The target is a WW domain-containing protein from the fungal family Kickxellaceae, and the sequence used here may be just one domain of it. Its site combines a helix rich in arginine and lysine with a short strand, a smaller helix and a cysteine-bearing loop. The binder is a 71-residue minibinder.

Target sequence: MGVSGDIEDAPVPAWKGIHQRAVDGGEQTYIDPATGYTVFTELSHRERGYCCGNACRHCPFEHDNVGKPDQLKQQARAAREARKQARKASKAEQLKTLGDDDSSSK

Starting binder: SVDAELIVYFQDGKYRIVVIVDDEEEVYTAKTLKEVRKVFYEILEKYKNNPEAYEKIRYDVMMYIEALFLR

Modelled complex:
């Protein structure tokens, strides 16, 4: 890409290429070579489904929960309830092969 | 299977660390990031004999270590 030279003169963080390769490979994390820390890719954050509230490096939600603890708690609760309902539905489907009674909704 | 998670937020002058395993919630507090790291290790020690909960909690702990301590 031809630019006036400003981007080519600025150092590129070492993790930028590493992050893109990890995302292209479907990876949840990578190791930051400068620090040795495990860093979570945008795929990991999208799977969780909401901003962590603490300015993660690769947040795909524009850090929209930073400084908003009630919003974070509400979103975490909603995600937890969705996982609970999905587990209930999967259990009910598994049980119908052996019996007609789903003993209870959770 | 076990549903387990950990979240961290700052509210009312303190860090709140909430651990949920299935429907059981535990709340820990810390005044400093140094204390947050200590609380993380205590939580992991508590769950070391429940591998599924441990790994899910550890995943979230690692994410918050990145968020809070990596630049």
């Amino acid at each position: 890409m031809g630019v006036s030279g400003d981007i080519e003169d600025a150092p590129v963080p070492a993790w930028k290429g590493i992050h893109q390769r990890a995302v292209d490979g479907g990876e949840q994390t990578y190791i930051d070579p400068a620090t040795g820390y495990t860093v979570f890719t945008e795929l990991s954050h999208r799977e969780r489904g909401y901003c962590c509230g603490n300015a993660c490096r690769h947040c795909p939600f524009e850090h929209d929960n930073v400084g908003k603890p009630d919003q974070l708690k509400q979103q975490a609760r909603a995600a937890r309830e969705a996982r609970k309902q999905a587990r209930k539905a999967s259990k009910a489907e598994q049980l119908k092969t052996l019996g007609d009674d789903d003993s209870s909704s959770k | 299977s076990v549903d387990a998670e950990l979240i961290v937020y700052f509210q009312d002058g303190k860090y709140r660390i909430v651990v949920i395993v299935d429907d059981e919630e535990e709340v820990y507090t810390a005044k400093t990031l140094k204390e947050v790291r200590k609380v993380f290790y205590e939580i992991l020690e508590k769950y070391k004999n429940n591998p599924e909960a441990y790994e899910k909690i550890r995943y979230d702990v690692m994410m918050y270590i990145e968020a809070l301590f990596l630049r």

Every structure here is computed, and every verdict on binding comes from scoring those models, not from measurement.

At the start, the binder's first strand lies along the target's basic helix, near Lys73, Ala76, Arg80 and Arg83. Its second helix covers target Phe40, His45, Arg48 and the loop around Asn54. All substitutions are in the binder, and each variant is compared with the running best, initially the starting design.

What does Ser1Gln/Glu66Met do? Ser1 only grazes target Arg87, while Glu66 rests on target Val39 and hydrogen-bonds to the backbone of Phe40 and Arg57.

Result: The pair is expected to hurt. Gln1 finds no lasting partner, and Met66 merely brushes the target. Methionine cannot replace the carboxylate's hydrogen bonds, which is the likelier cost.

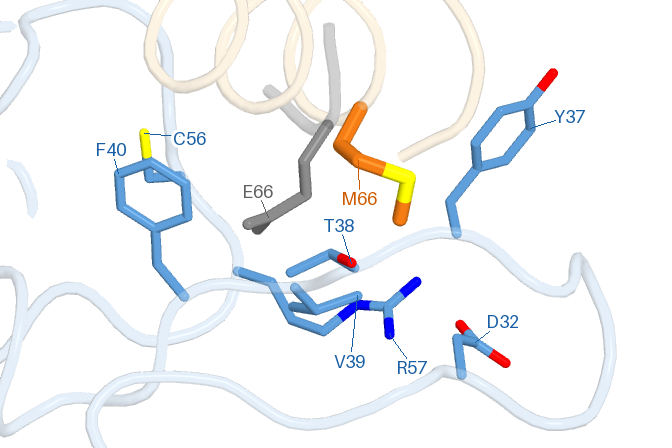
Glu66Met near target Val39, Phe40 and Arg57, with the old side chain gray, the new one orange and target residues blue. Throughout, dashed lines are the polar contacts of just the one model drawn; the discussion ignores those that don't recur across predictions.

How does Glu5Arg/Val8Leu/Tyr64Glu fare? Glu5 forms salt bridges with target Arg80 and Arg83, and Val8 makes a backbone hydrogen bond to target Asn54. Tyr64 lies against target Cys52 and Asn54, bonding to the Cys52 backbone.

Result: The modelled interface deteriorates sharply, and the binder cannot be placed reliably. An arginine facing two target arginines could be repelled, though any of the substitutions may contribute.

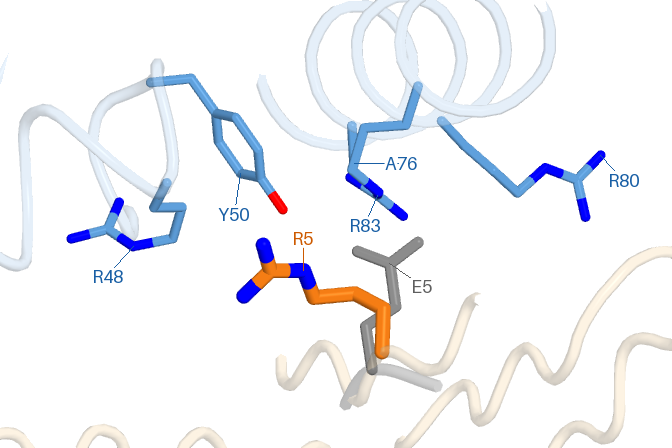
Glu5Arg beside target Arg80 and Arg83.

What about Tyr64Arg/Leu70Asn? Tyr64 sits on the target's cysteine loop, and Leu70, just past the binder's second helix, touches target Thr35, Tyr37 and Arg57.

Result: This is predicted to improve binding and becomes the running best. Arg64 hydrogen-bonds to target Asn54 but sits near the like charge of Arg48. Asn70 keeps only target Tyr37, and binder Asp3 gains a salt bridge to target Arg87. These mixed changes do not clearly explain the gain.

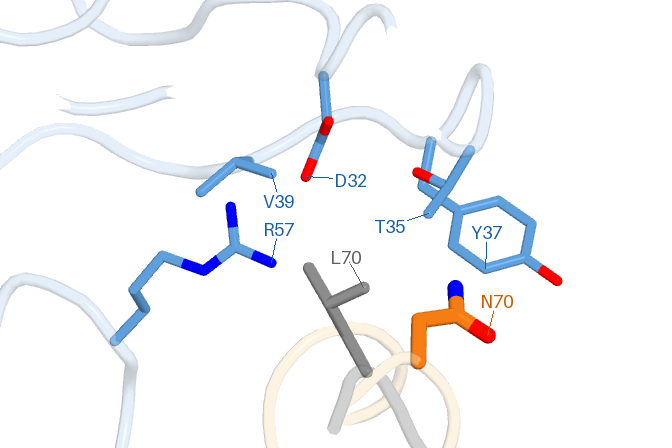
Leu70Asn near target Thr35, Tyr37 and Arg57.

What follows from Asp3Phe/Val8Phe/Tyr9Val? Asp3 pairs with target Arg83 and Arg87, Val8 bonds to target Asn54, and Tyr9 lies across target Pro69, Leu72 and Lys73.

Result: The variant is far inferior by the score, with no dependable binding position. It removes a complementary charge, enlarges one strand residue and shrinks another, so the cause cannot be singled out.

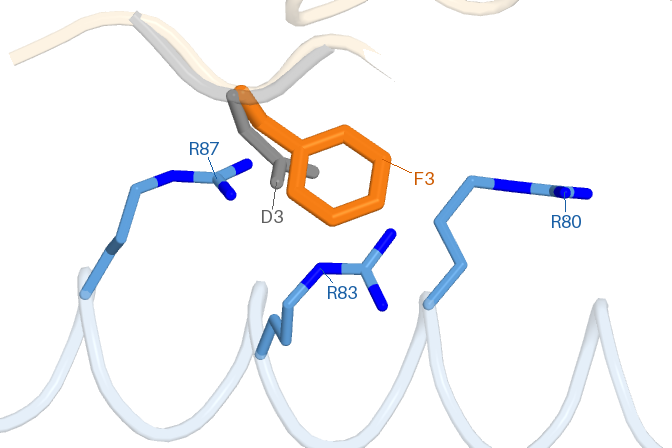
Asp3Phe, laid onto the earlier design's pose, near target Arg80, Arg83 and Arg87.

How does the interface respond to Val8Ser/Leu68Gln? Both old residues meet target Asn54, Val8 through its backbone and Leu68 through its side chain.

Result: The variant is predicted to bind much more weakly. Ser8 loses the backbone hydrogen bond and Gln68 has no stable contact. Valine favors strand geometry more than serine does, so it may hold the backbone in position while leucine supplies the packing.

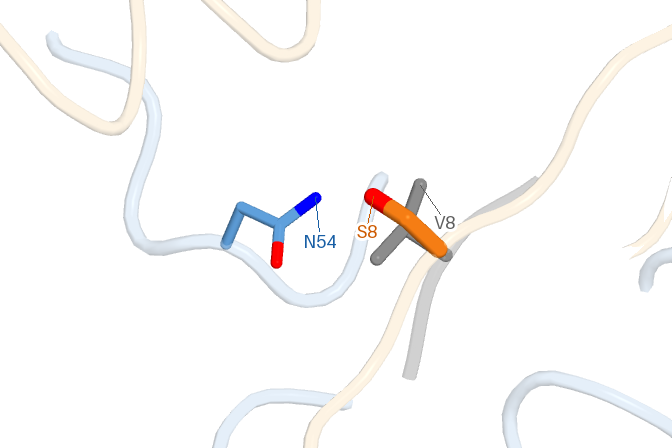
Val8Ser beside target Asn54.

Where does Asp3Met/Tyr9Glu/Glu25Pro lead? Asp3 pairs with target arginines, Tyr9 covers target Pro69, Leu72 and Lys73, and Glu25, in the third strand, hardly reaches target Arg77.

Result: It is expected to hurt badly, and the model settles on no trustworthy arrangement. The lost charge at position 3, the lost ring at 9 and a strand-disrupting proline are all plausible causes.

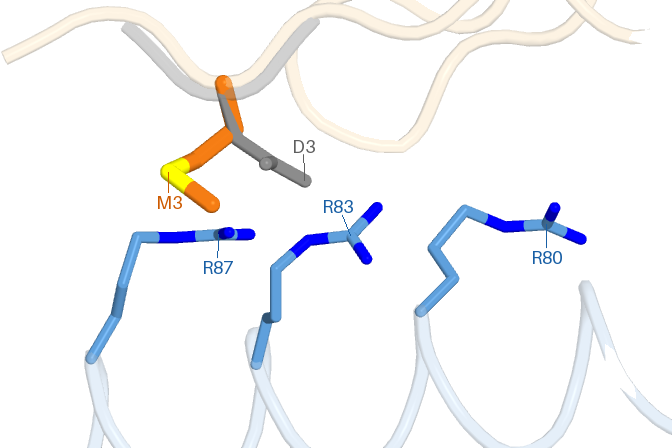
Asp3Met, laid onto the earlier design's pose, near target Arg80, Arg83 and Arg87.

What happens with Asp3Glu/Asp23Lys/Met63Trp? Asp3 bridges to target Arg83 and Arg87, loop residue Asp23 lightly touches target Arg80 and Lys84, and Met63 rests on target Phe40 and His45.

Result: The combination is predicted to impair binding. Glu3 keeps the salt bridges, Lys23 has no regular partner, and Trp63 spreads onto target Ser44 and Arg48, while binder Ile7 leaves target Ala76. The bulky ring may shift the binder, or the lysine may suit its basic surroundings poorly.

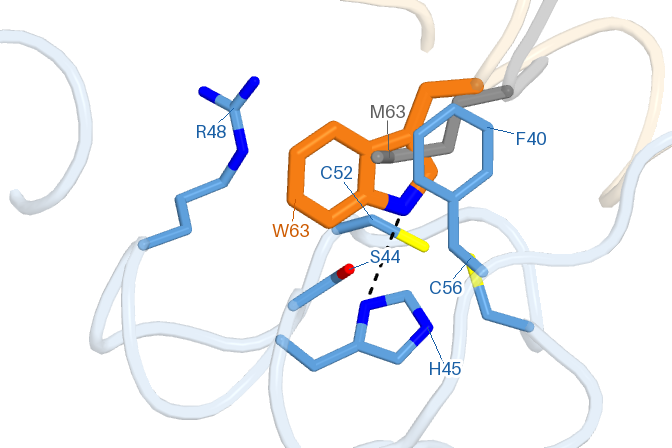
Met63Trp among target Phe40, Ser44, His45 and Arg48.

What is the effect of Asp3Thr/Glu5Asn? Between them, these acids pair with target Arg80, Arg83 and Arg87, and Glu5 also hydrogen-bonds to target Tyr50.

Result: The modelled interface deteriorates greatly, leaving the binder's placement uncertain. Removing both charges probably weakens attraction to the basic helix, and asparagine may be too short to reach the old partners.

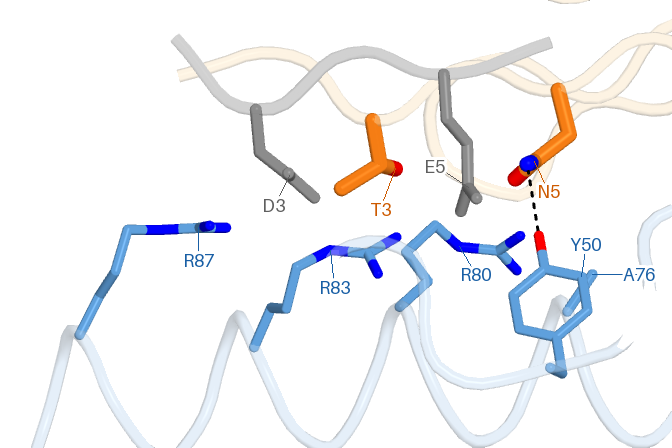
Glu5Asn and Asp3Thr near target Tyr50, Arg80, Arg83 and Arg87.

How does Glu5Gln/Tyr59Lys compare? Glu5 engages target Tyr50, Arg80 and Arg83, while Tyr59, in the second helix, leans on target Phe40.

Result: This variant is superior by the score and is carried forward. Gln5 hydrogen-bonds to target Arg83, so a charge here appears dispensable when length and polarity remain. Lys59 still lies on target Phe40 and adds a salt bridge to Glu47. Lysine's hydrocarbon stem and charged tip suit that pairing, though the substitutions are not tested separately.

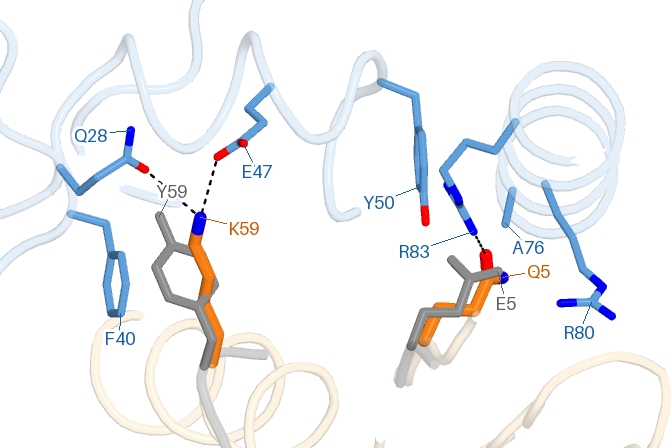
Glu5Gln and Tyr59Lys with target Phe40, Glu47, Arg80 and Arg83.

What comes of Asp22Phe/Asp23Asn? In the running best, loop residue Asp22 makes a backbone hydrogen bond to target Arg80, and Asp23 forms salt bridges with target Arg80 and Lys84.

Result: Much weaker binding is predicted. Phe22 makes no persistent contact, and Asn23 retains only a hydrogen bond to target Lys84. The loop's negative charge probably matters opposite this positive surface.

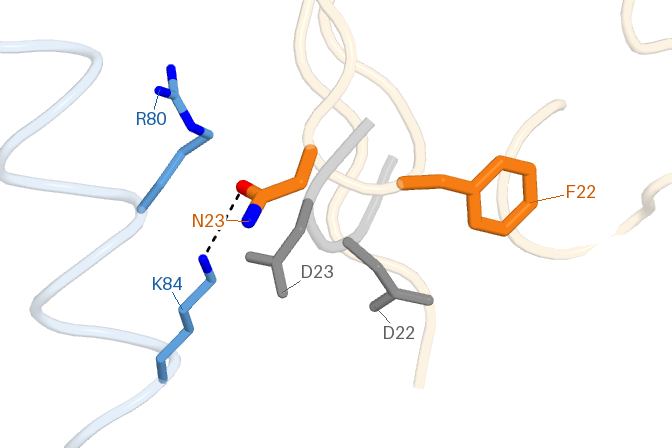
Asp22Phe and Asp23Asn facing target Arg80 and Lys84.

What does Asp3Glu/Phe10Tyr/Asn70His bring? Asp3 now pairs with target Arg83, Phe10 skims target Pro69, and Asn70 touches target Tyr37.

Result: The set is expected to hurt. Glu3 adds target Arg87 and Lys84, while Tyr10 and His70 keep the old contacts. Elsewhere, binder Gln5 changes partners, and hydrogen bonds vanish between binder Gln11 and target Lys73 and between binder Arg71 and target Ala55. The contacts offer no clear culprit.

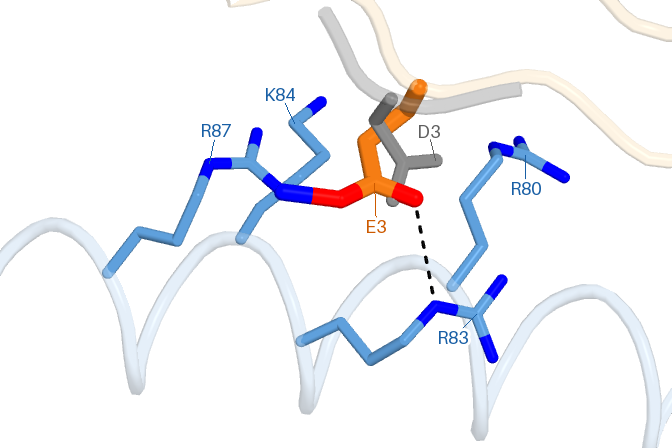
Asp3Glu near target Arg83, Lys84 and Arg87.

How does Val8Tyr/Gln11Asn turn out? Val8 holds the backbone bond to target Asn54, and Gln11 rests on target Pro69 while hydrogen-bonding to Lys73.

Result: It is far inferior by the score and yields no credible pose. The shorter Asn11 might miss its partner, but suspicion falls more on position 8, where every replacement so far accompanies a large decline.

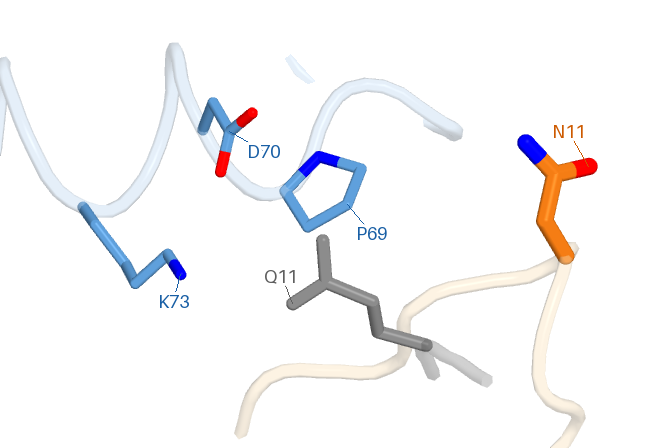
Gln11Asn, laid onto the earlier design's pose, near target Pro69, Asp70 and Lys73.

What results from Ile20Val/Lys56Leu/Arg64Asp? Ile20, in the second strand, touches target Arg80, and Lys56 has no consistent target contact. Arg64 hydrogen-bonds to target Asn54 and lies close to Arg48.

Result: The variant is predicted to bind more tightly and becomes the running best. Val20 keeps its contact, Leu56 still has none, and Asp64 forms a salt bridge with target Arg48. Binder Gln5 trades target Arg83 for Tyr50 and Ala76. Turning repulsion into attraction at position 64 is the most evident explanation, although it is not isolated.

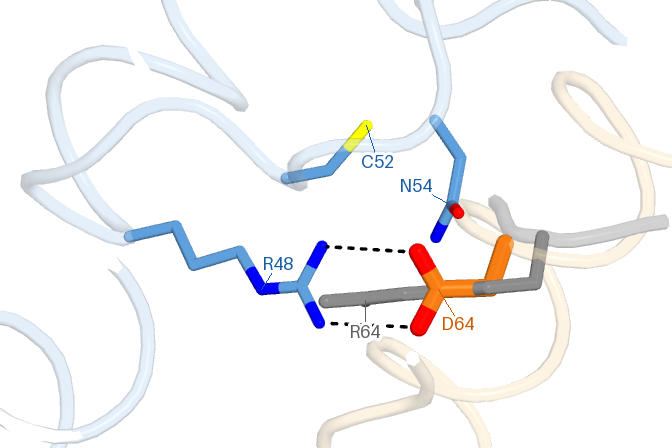
Arg64Asp near target Arg48, Cys52 and Asn54.

What about Asp3Glu/Leu6Met? Asp3 pairs with target Arg83, and Leu6, in the first strand, makes a backbone hydrogen bond to target Arg48.

Result: Predicted binding is essentially unchanged, so the running best stays. Glu3 switches to target Arg87, and Met6 preserves the backbone bond. Each new side chain seems able to fill the old one's role.

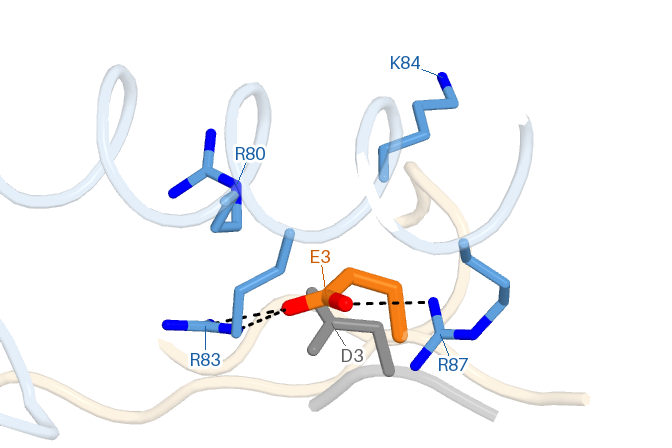
Asp3Glu beside target Arg83 and Arg87.

What happens with Gln5Trp/Ile7Phe? Gln5 hydrogen-bonds to target Tyr50, Arg80 and the Ala76 backbone. Ile7 nestles among target Tyr50, Leu72, Lys73 and Ala76.

Result: The pair is predicted to impair binding severely. Trp5 lies against the target helix without those hydrogen bonds, and Phe7 loses target Tyr50 and Leu72. Binder Val8 also loses its bond to target Asn54, suggesting that the large rings push the strand out of place.

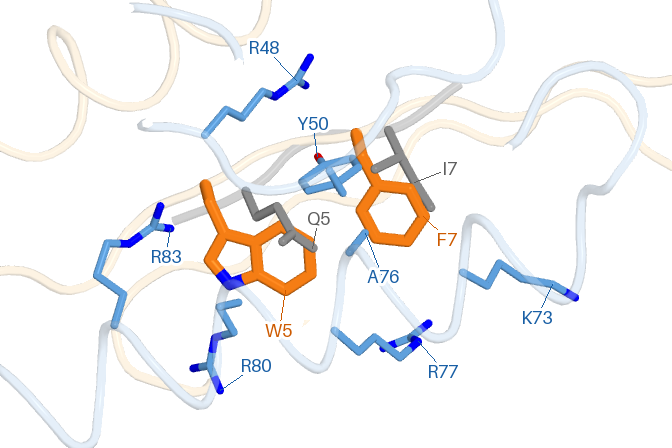
Gln5Trp and Ile7Phe near target Tyr50, Lys73, Ala76 and Arg80.

How does Val8His/Asp64Glu fare? Val8 bonds through its backbone to target Asn54, and Asp64 pairs with target Arg48.

Result: The modelled interface deteriorates. Glu64 keeps the salt bridge, but His8 only brushes target Asn54 and Leu72. As with serine, the backbone bond disappears, which points to position 8, though the longer acid may also contribute.

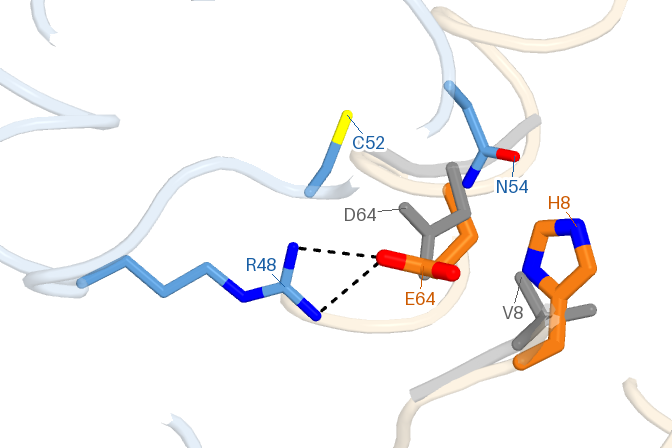
Asp64Glu and Val8His near target Arg48, Cys52 and Asn54.

What does Asp3Glu/Gln11Phe do? Asp3 bridges to target Arg83, while Gln11 touches target Pro69 and hydrogen-bonds to Lys73.

Result: The variant is about level by the score and is not adopted. Glu3 reaches both target Arg83 and Arg87, while Phe11 gives up the hydrogen bond and scarcely meets Pro69. Either that bond matters little or the added salt bridge offsets its loss.

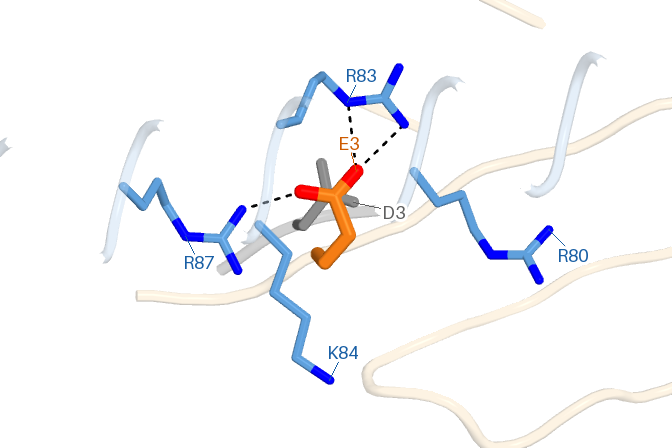
Asp3Glu with target Arg83 and Arg87.

The best design overall therefore carries Glu5Gln/Ile20Val/Lys56Leu/Tyr59Lys/Tyr64Asp/Leu70Asn relative to the start. It is far superior to the starting design by the score, and its interface is predicted with confidence.

Final binder: SVDAQLIVYFQDGKYRIVVVVDDEEEVYTAKTLKEVRKVFYEILEKYKNNPEAYELIRKDVMMDIEALFNR

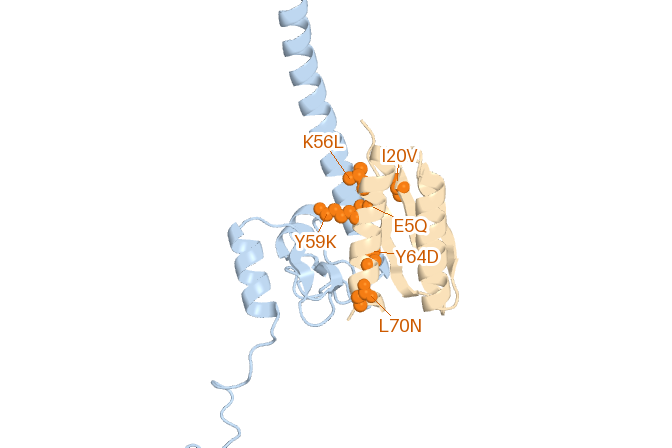
The final complex, with the target pale blue, the binder pale orange and side chains that differ from the start as orange spheres.

Against this target, the predictions favor a closely fitted first strand. It has glutamine at position 5 for hydrogen bonds around target Tyr50 and Arg80, isoleucine at 7 against target Leu72 and Ala76, valine at 8 with its backbone bonded to target Asn54, and tyrosine at 9 over target Pro69 and Lys73. They also favor acids in the loops facing the basic helix, with aspartate or glutamate at 3 and aspartates at 22 and 23. Positions 6 and 11 appear to allow some variation.

On the binder's second helix, the favored pattern is lysine at 59 toward target Glu47, aspartates at 60 and 64 toward target Arg48, and glutamate at 66 toward the target's Phe40 backbone. Methionines at 62 and 63 cover target Phe40, and Ala67 and Leu68 pack against target Asn54. Because the substitutions come in groups, these individual preferences remain inferences. The predictions argue against replacing Val8, putting bulky rings at 5, 7 or 63, and stripping the loop acids or adding positive charge opposite the target's basic helix.